# Mutating a nanobody against a WXG100 family protein

The target is a WXG100 family type VII secretion target from Lachnospiraceae.

Target sequence: MSSQTIELHFKEIMSLASRIKELKRKLSSLAGEEMMQIINSIQAGWNSECADILTGKEVKIVSMMLEEAEHLNSLAEEMEDQAKKMYQREIFNARLAFTRNY

Starting nanobody, numbered sequentially along the chain: EVQLQASGGGLVQPGGSLRLSCAASGITVSTYVMSWYRQAPGKQREVVATILPDGNTYYQDSVEGRFTISRDMAKNTVYLQMNSLKPEDTAVYFCNALRPGSRPQQYWGQGTQVTVSS

Predicted structure:
């Protein structure tokens, strides 16, 4: 496998990891900004037992969304780590094959 | 009575650091959704960072990697460590506590001014 091919596969995996981090960012923003803004608006404009129960449930949903965003981030970091390890191994093996032929 | 006392603001040069403190009484910071908000002149108040009771955190895109929200349970205090400060971080910063569950109530601290200028 040529060094160009090895580098291309590495870049493809790193690009996929970047896309997963963007999904994490969007989920985190939806949870921490948009959902929290709705919660604050309900609390400000609707003072009832139903509003209290609803906003309590919504805070729990925000917490779950942020937890999943961290799972996405961990997945992306693992992908990057494995890609770096594979890249280093493939480059080393390519050097060994070249050296052996001379 | 619930009180949130924010402090630690000041004038700092770009690239500098500040640590904001929010000392709470009347609530336990570990059981509330604790947030830092900021409001620049002529702008709407916006969330900067949040730490939920379970320890999950949220950061606004513009501050992620530069700001860190944390809690000290022994002092019942929430912090915002602000590094690599930029002029656009200039604002009044507010501490907020939201009680989840059967009666979500929101409490606000007094603001502390952060100014980032040459």
């Amino acid at each position: 496998m040529s060094s160009q091919t090895i580098e291309l596969h590495f870049k493809e995996i790193m690009s996929l990891a970047s896309r997963i981090k963007e999904l994490k960012r969007k989920l985190s923003s939806l949870a921490g900004e948009e959902m929290m803004q709705i919660i604050n608006s309900i609390q400000a404009g609707w003072n009832s037992e139903c509003a209290d129960i609803l906003t309590g449930k919504e805070v729990k949903i925000v917490s779950m969304m942020l937890e999943e965003a961290e799972h996405l981030n961990s997945l992306a970091e693992e992908m990057e780590d494995q890609a770096k390890k594979m890249y280093q191994r493939e480059i080393f093996n390519a050097r060994l094959a070249f050296t052996r032929n001379y | 009575e619930v009180q949130l006392q924010a402090s630690g603001g000041g004038l700092v040069q770009p690239g500098g650091s500040l640590r904001l403190s929010c000392a709470a009484s009347g609530i336990t910071v570990s059981t509330y959704v604790m947030s830092w908000y900021r409001q620049a002149p002529g702008k709407q108040r916006e969330v900067v960072a949040t730490i939920l009771p379970d320890g999950n955190t949220y950061y606004q895109d513009s501050v992620e990697g530069r700001f860190t929200i944390s809690r000290d349970m022994a002092k019942n205090t929430v912090y915002l460590q602000m590094n690599s400060l930029k002029p656009e971080d200039t604002a009044v910063y507010f501490c907020n506590a939201l009680r989840p569950g059967s009666r979500p109530q929101q409490y606000w601290g007094q603001g502390t001014q952060v100014t980032v200028s040459s």

All structures and outcomes here are model predictions, and none comes from an experiment.

## Round 1: P100T

Pro100, in the binder's CDR3, rests against target Val59. With threonine in its place, computed binding drops sharply. No reliable complex emerges, so there are no new contacts to inspect. Proline's rigidity may help shape the loop in this particular sequence.

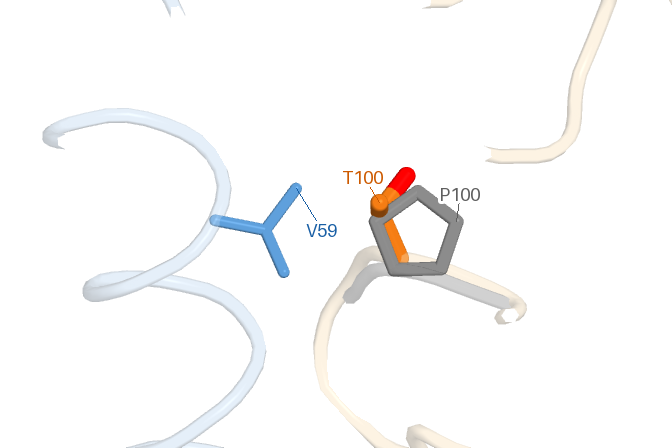
P100T overlaid on the earlier pose near Val59, with the old side chain gray, the new one orange and target residues blue. Dashes in these pictures mark polar contacts in a single prediction; some don't hold up in repeat predictions, and the text doesn't count them.

## Round 2: Y58F

Tyr58 in CDR2 lies across target Ser28, Gly32, Glu33 and Leu66 and hydrogen-bonds to Glu33. Removing its hydroxyl is predicted to be very harmful. The variant cannot be placed with confidence, which suggests that the starting interface leans on that bond.

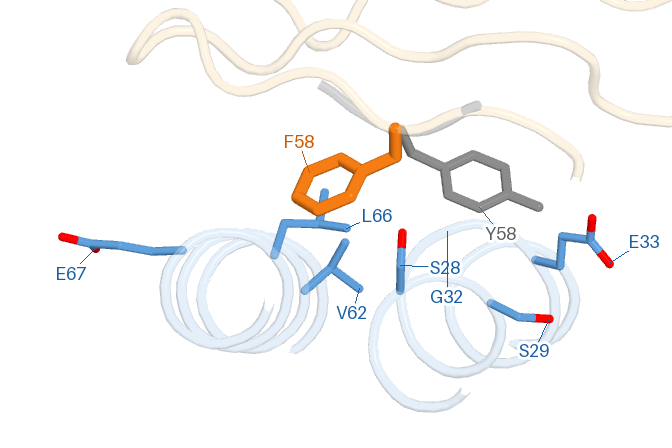
Y58F overlaid on the earlier pose, with target residues including Ser28, Gly32, Glu33 and Leu66.

## Round 3: Q105G

Gln105 in CDR3 only grazes target Gln43. The glycine variant badly underperforms in silico and has no dependable binding mode. So faint a contact does not explain the loss; added loop flexibility might.

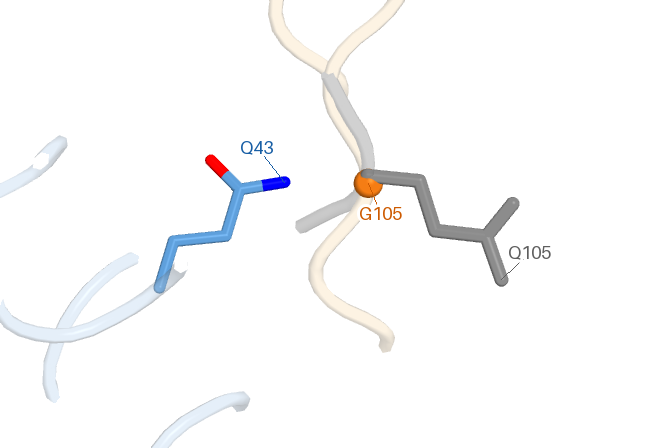
Q105G overlaid on the earlier pose beside target Gln43.

## Round 4: L52V/D54E/Y58I

In CDR2, Leu52 touches target Val62 and Ser63, Asp54 hydrogen-bonds to Ser63, and Tyr58 covers the target patch around Gly32. The combination is expected to hurt greatly, and the starting design remains the incumbent. The new arrangement is uncertain. Smaller side chains at 52 and 58 may leave gaps, but the three effects cannot be separated.

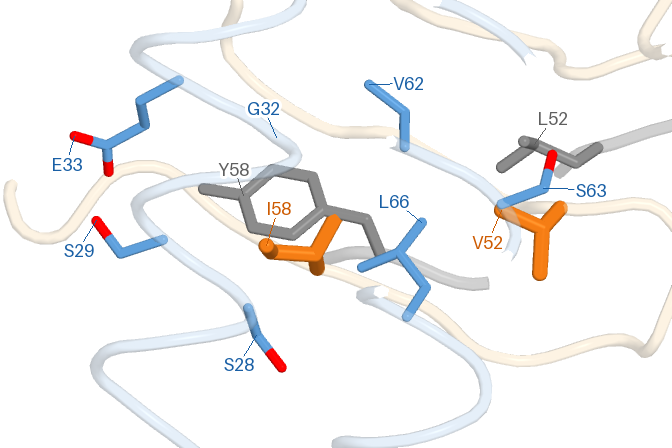
Y58I and L52V with target residues including Gly32, Glu33, Val62 and Ser63.

## Round 5: T57F

Thr57 in CDR2 makes only marginal contact with target Leu66. With phenylalanine, computed binding goes up, and this variant becomes the incumbent. The ring lies against target Glu70, probably using its longer reach to cover the nonpolar stem of that acidic side chain.

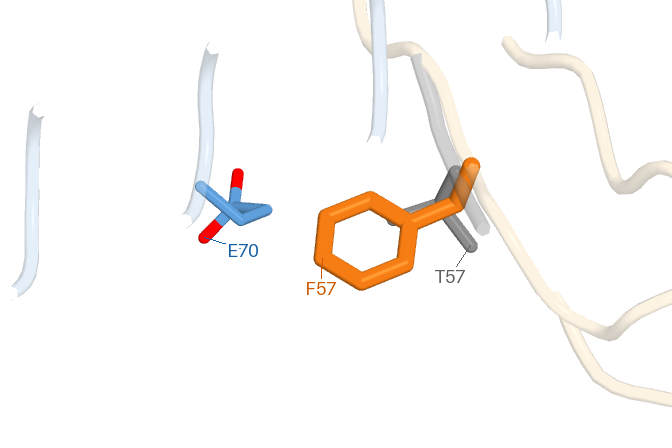
T57F beside target Glu70.

## Round 6: L52F/Y58F/P104A

In CDR2, Leu52 meets target Val62 and Ser63, while Tyr58 hydrogen-bonds to target Glu33. Pro104 in CDR3 sits against target Gln43 and Asp52. The variant outperforms the incumbent in silico, and all three mutations are carried forward.

Phe52 keeps leucine's contacts and adds target Met36, Val59 and Leu66, a hydrophobic surface well suited to an aromatic ring. Phe58 retains its packing without the hydrogen bond, Ala104 only skims the target, and binder Gln106 loses a hydrogen bond to target Asn40. Broader burial at 52 plausibly offsets Y58F, which is predicted to be harmful alone, though no variant isolates L52F.

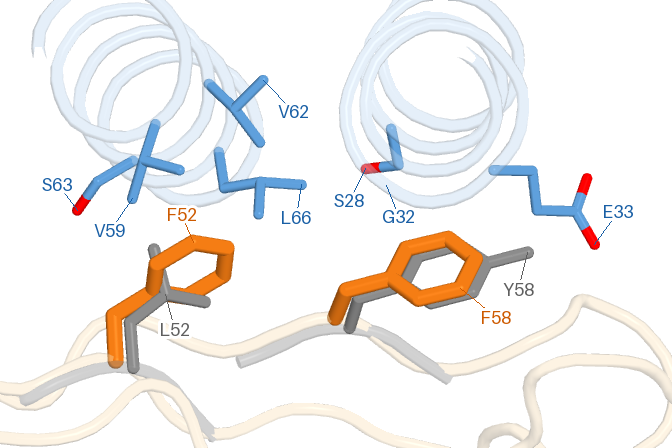
Y58F and L52F with target residues including Gly32, Glu33, Val59, Val62 and Leu66.

## Round 7: G101R/Q105S

In CDR3, Gly101 lightly brushes target Asp52 and Gly56, and Gln105 does the same to target Gln43. The pair is predicted to be harmful and is dropped. Arg101 forms no salt bridge with Asp52, and Ser105 stays peripheral. The contacts explain little, although glycine may allow a backbone shape that larger residues disfavor.

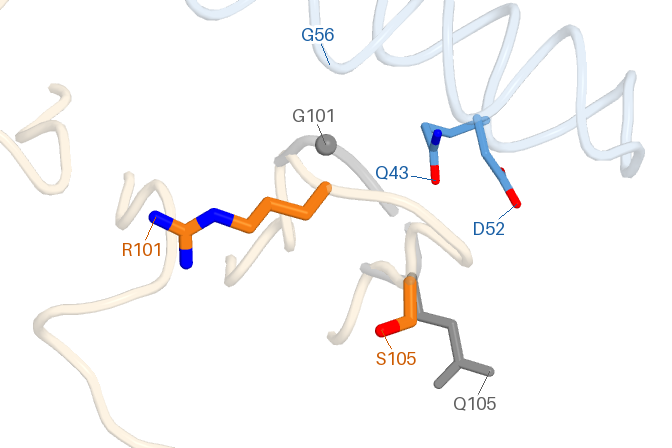
G101R and Q105S near target Gln43, Asp52 and Gly56.

## Round 8: Y59F/P100T/Q106L

The binder's Tyr59, in CDR2, has no consistent target contact. In CDR3, Pro100 touches target Val59 and Gln106 touches target Asn40. Computed binding falls steeply, so the incumbent stands.

Binder Phe59 remains unengaged and Thr100 still meets target Val59, but Leu106 hardly reaches Asn40 or Gln43, and binder Phe57 leaves target Glu70. Leucine may be a poor partner for those two target amides, though any of the mutations could contribute.

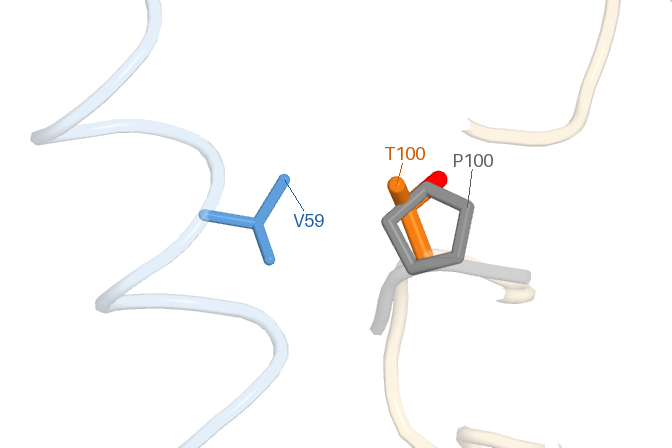
P100T beside target Val59.

## Round 9: F52Y/S102T

Phe52 in CDR2 spans target Met36, Val59, Val62, Ser63 and Leu66, while Ser102 in CDR3 just reaches target Asp52. The mutations are predicted to be harmless but bring no gain and are not kept. Both new residues reproduce the old contacts, suggesting that either aromatic ring fits the hydrophobic patch.

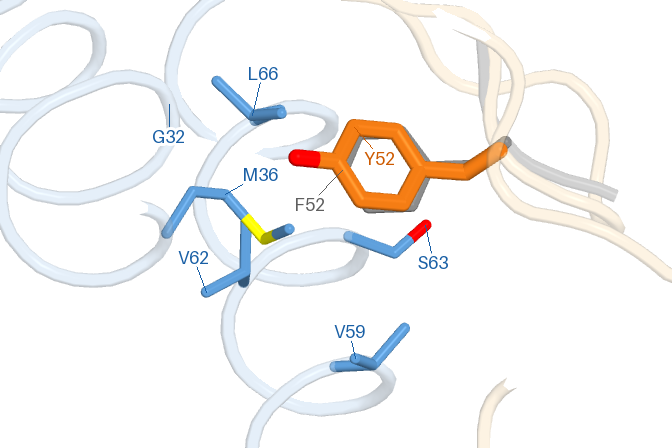
F52Y with target residues including Met36, Val59, Val62, Ser63 and Leu66.

## Round 10: N96Q/P100T

Asn96, at the base of CDR3, has no lasting contact with the target, and Pro100 lies on target Val59. Together the mutations are expected to help, and both join the incumbent.

Gln96, longer by one methylene, hydrogen-bonds to target Asn40, while Thr100 stays on Val59. The backbone of binder Arg99 now bonds to target Gln43, and that of binder Gly101 to the backbone of target Asp52. Since both earlier P100T variants fare poorly, glutamine may supply an anchor that lets a less rigid loop settle, but its effect is not tested alone.

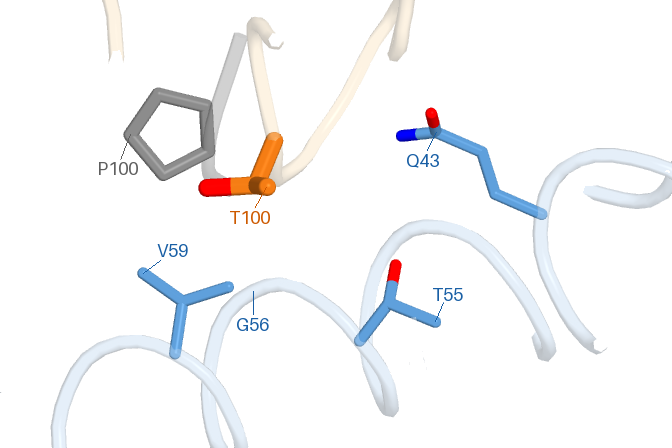
P100T among target Gln43, Thr55, Gly56 and Val59.

## Round 11: T100F/G101Y/A104K

In CDR3, Thr100 contacts target Val59, Gly101 makes its backbone bond to target Asp52, and Ala104 now nestles against target Gln43 and Asp52. The variant underperforms in silico and is set aside.

Phe100 covers target Gly56 and Val59, and Tyr101 touches Gly56 and hydrogen-bonds to target Lys60. However, the backbone bond at 101 is gone and Lys104 makes only glancing contacts. The added side-chain interactions apparently do not make up for a close-fitting loop.

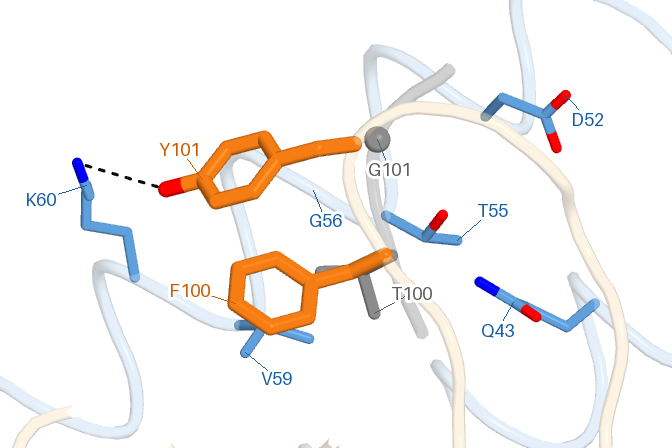
T100F and G101Y with target residues including Asp52, Gly56, Val59 and Lys60.

## Round 12: F57M/G101R

Phe57 in CDR2 leans on target Glu70, and Gly101 in CDR3 bonds to the backbone of target Asp52. Computed binding goes down, leaving the incumbent unchanged.

Met57 only grazes target Leu66, and Arg101 finds no steady partner. Binder Asn56 loses target Glu67, and binder Arg99 loses its bond to target Gln43. In exchange, binder Ala104 gains backbone bonds to Gln43 and Asp52, and binder Gln106 meets Gln43. Losing the ring, the glycine or both probably outweighs these gains.

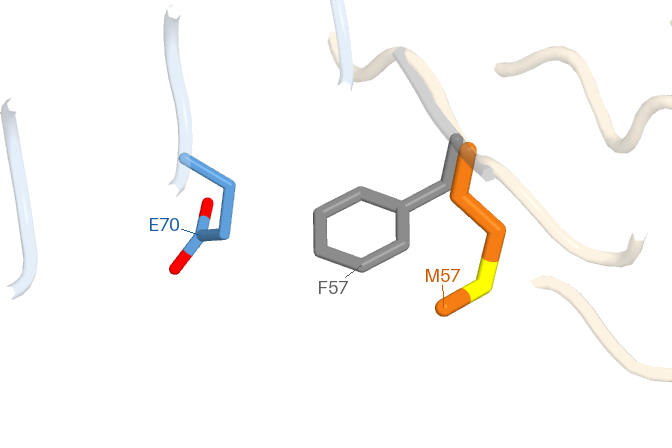
F57M near target Glu70.

## Round 13: D54F/T100F

Asp54 in CDR2 hydrogen-bonds to target Ser63, and Thr100 in CDR3 touches target Val59. The variant performs on a par with the incumbent in silico and is not adopted.

Phe54 rests on Ser63, and Phe100 extends to target Gly56. Meanwhile, binder Phe52 loses Ser63, Phe57 loses target Glu70, and Gly101 loses its backbone bond. New packing seems to roughly balance these losses.

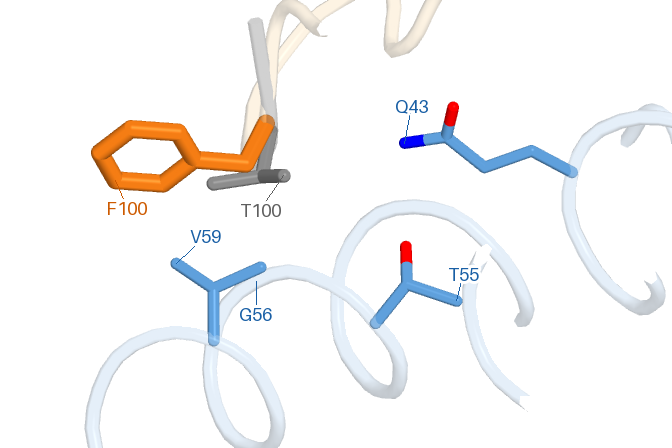
T100F among target Gln43, Thr55, Gly56 and Val59.

## Round 14: R103S/A104M

Arg103 in CDR3, salt-bridged to target Asp52 in the starting design, now scarcely touches it. Neighboring Ala104 contacts target Gln43 and Asp52. Computed binding holds about level, and the incumbent stays.

Ser103 remains marginal, while Met104 adds contact with target Thr55 and a backbone bond to Asp52. The arginine's charge appears dispensable here, unless methionine is compensating for it.

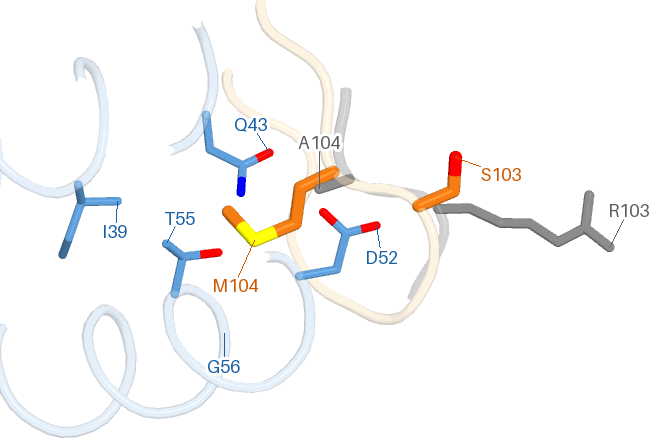
A104M and R103S with target residues including Gln43, Asp52 and Thr55.

## Round 15: T100I/R103Y

In CDR3, Thr100 sits on target Val59 and Arg103 brushes target Asp52. This pair is expected neither to help nor to hurt, and is not retained. Ile100, branched like threonine, preserves the Val59 contact. Tyr103 gains a backbone bond to Asp52 as binder Gly101 loses its own, possibly an even trade.

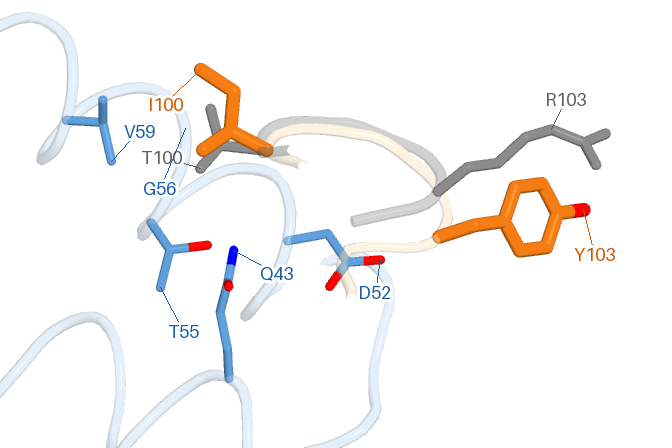
T100I and R103Y with target residues including Gln43, Asp52 and Val59.

## Round 16: F57T/F58Y/Q96N

These mutations restore three starting residues. In CDR2, Phe57 touches target Glu70 and Phe58 covers target Ser28, Gly32, Glu33 and Leu66; in CDR3, Gln96 bonds to target Asn40. The reversal is predicted to be strongly harmful and is discarded.

Thr57 merely skims Leu66, Asn96 disengages, and binder Asn56 loses target Glu67. Tyr58 does not recover its hydrogen bond to Glu33 and also loses the packing there. The three incumbent residues evidently matter as a group, though their shares are unknown.

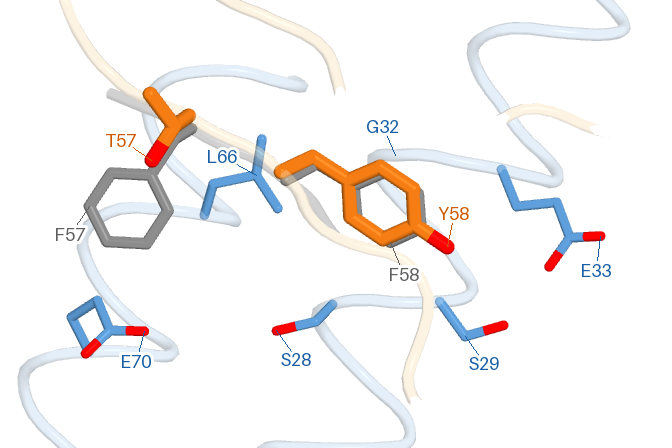
F58Y and F57T with target residues including Gly32, Glu33, Leu66 and Glu70.

## Final design: L52F/T57F/Y58F/N96Q/P100T/P104A

The best design is the incumbent from round 10. It far outperforms the starting nanobody in silico, and its interface is predicted with confidence.

Final sequence: EVQLQASGGGLVQPGGSLRLSCAASGITVSTYVMSWYRQAPGKQREVVATIFPDGNFFYQDSVEGRFTISRDMAKNTVYLQMNSLKPEDTAVYFCQALRTGSRAQQYWGQGTQVTVSS

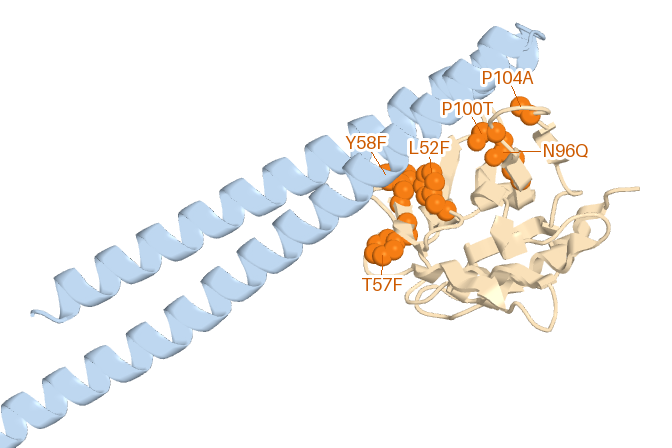
The final complex, with the target pale blue, the binder pale orange and side chains that differ from the start as orange spheres.

## What the predictions favor

The predictions favor an aromatic CDR2 against the target's helices. Binder position 52 takes phenylalanine or tyrosine over target Met36, Val59, Val62 and Leu66, Phe57 reaches target Glu70, and Phe58 covers the surface around target Gly32. Polar contacts surround these rings: binder Asp54 and Asn56 bond to target Ser63, while framework Asp61 and Glu64 form salt bridges with target Arg25 and Lys24, respectively.

For CDR3, they favor polar anchoring and a backbone close to the target. Gln96 joins framework Tyr37 in bonding to target Asn40, and the backbones of Arg99 and Gly101 engage target Gln43 and Asp52. In that setting, position 100 can meet target Val59 as threonine, isoleucine or phenylalanine, and positions 103 and 104 allow some variety.

The predictions argue against bulky residues at 101, glycine at 105 and, less clearly, smaller aliphatic replacements in CDR2 or leucine at 106. Most of this evidence comes from combined mutations, and context matters: P100T and Y58F each sharply lower computed binding in the starting design, yet both belong to the best one.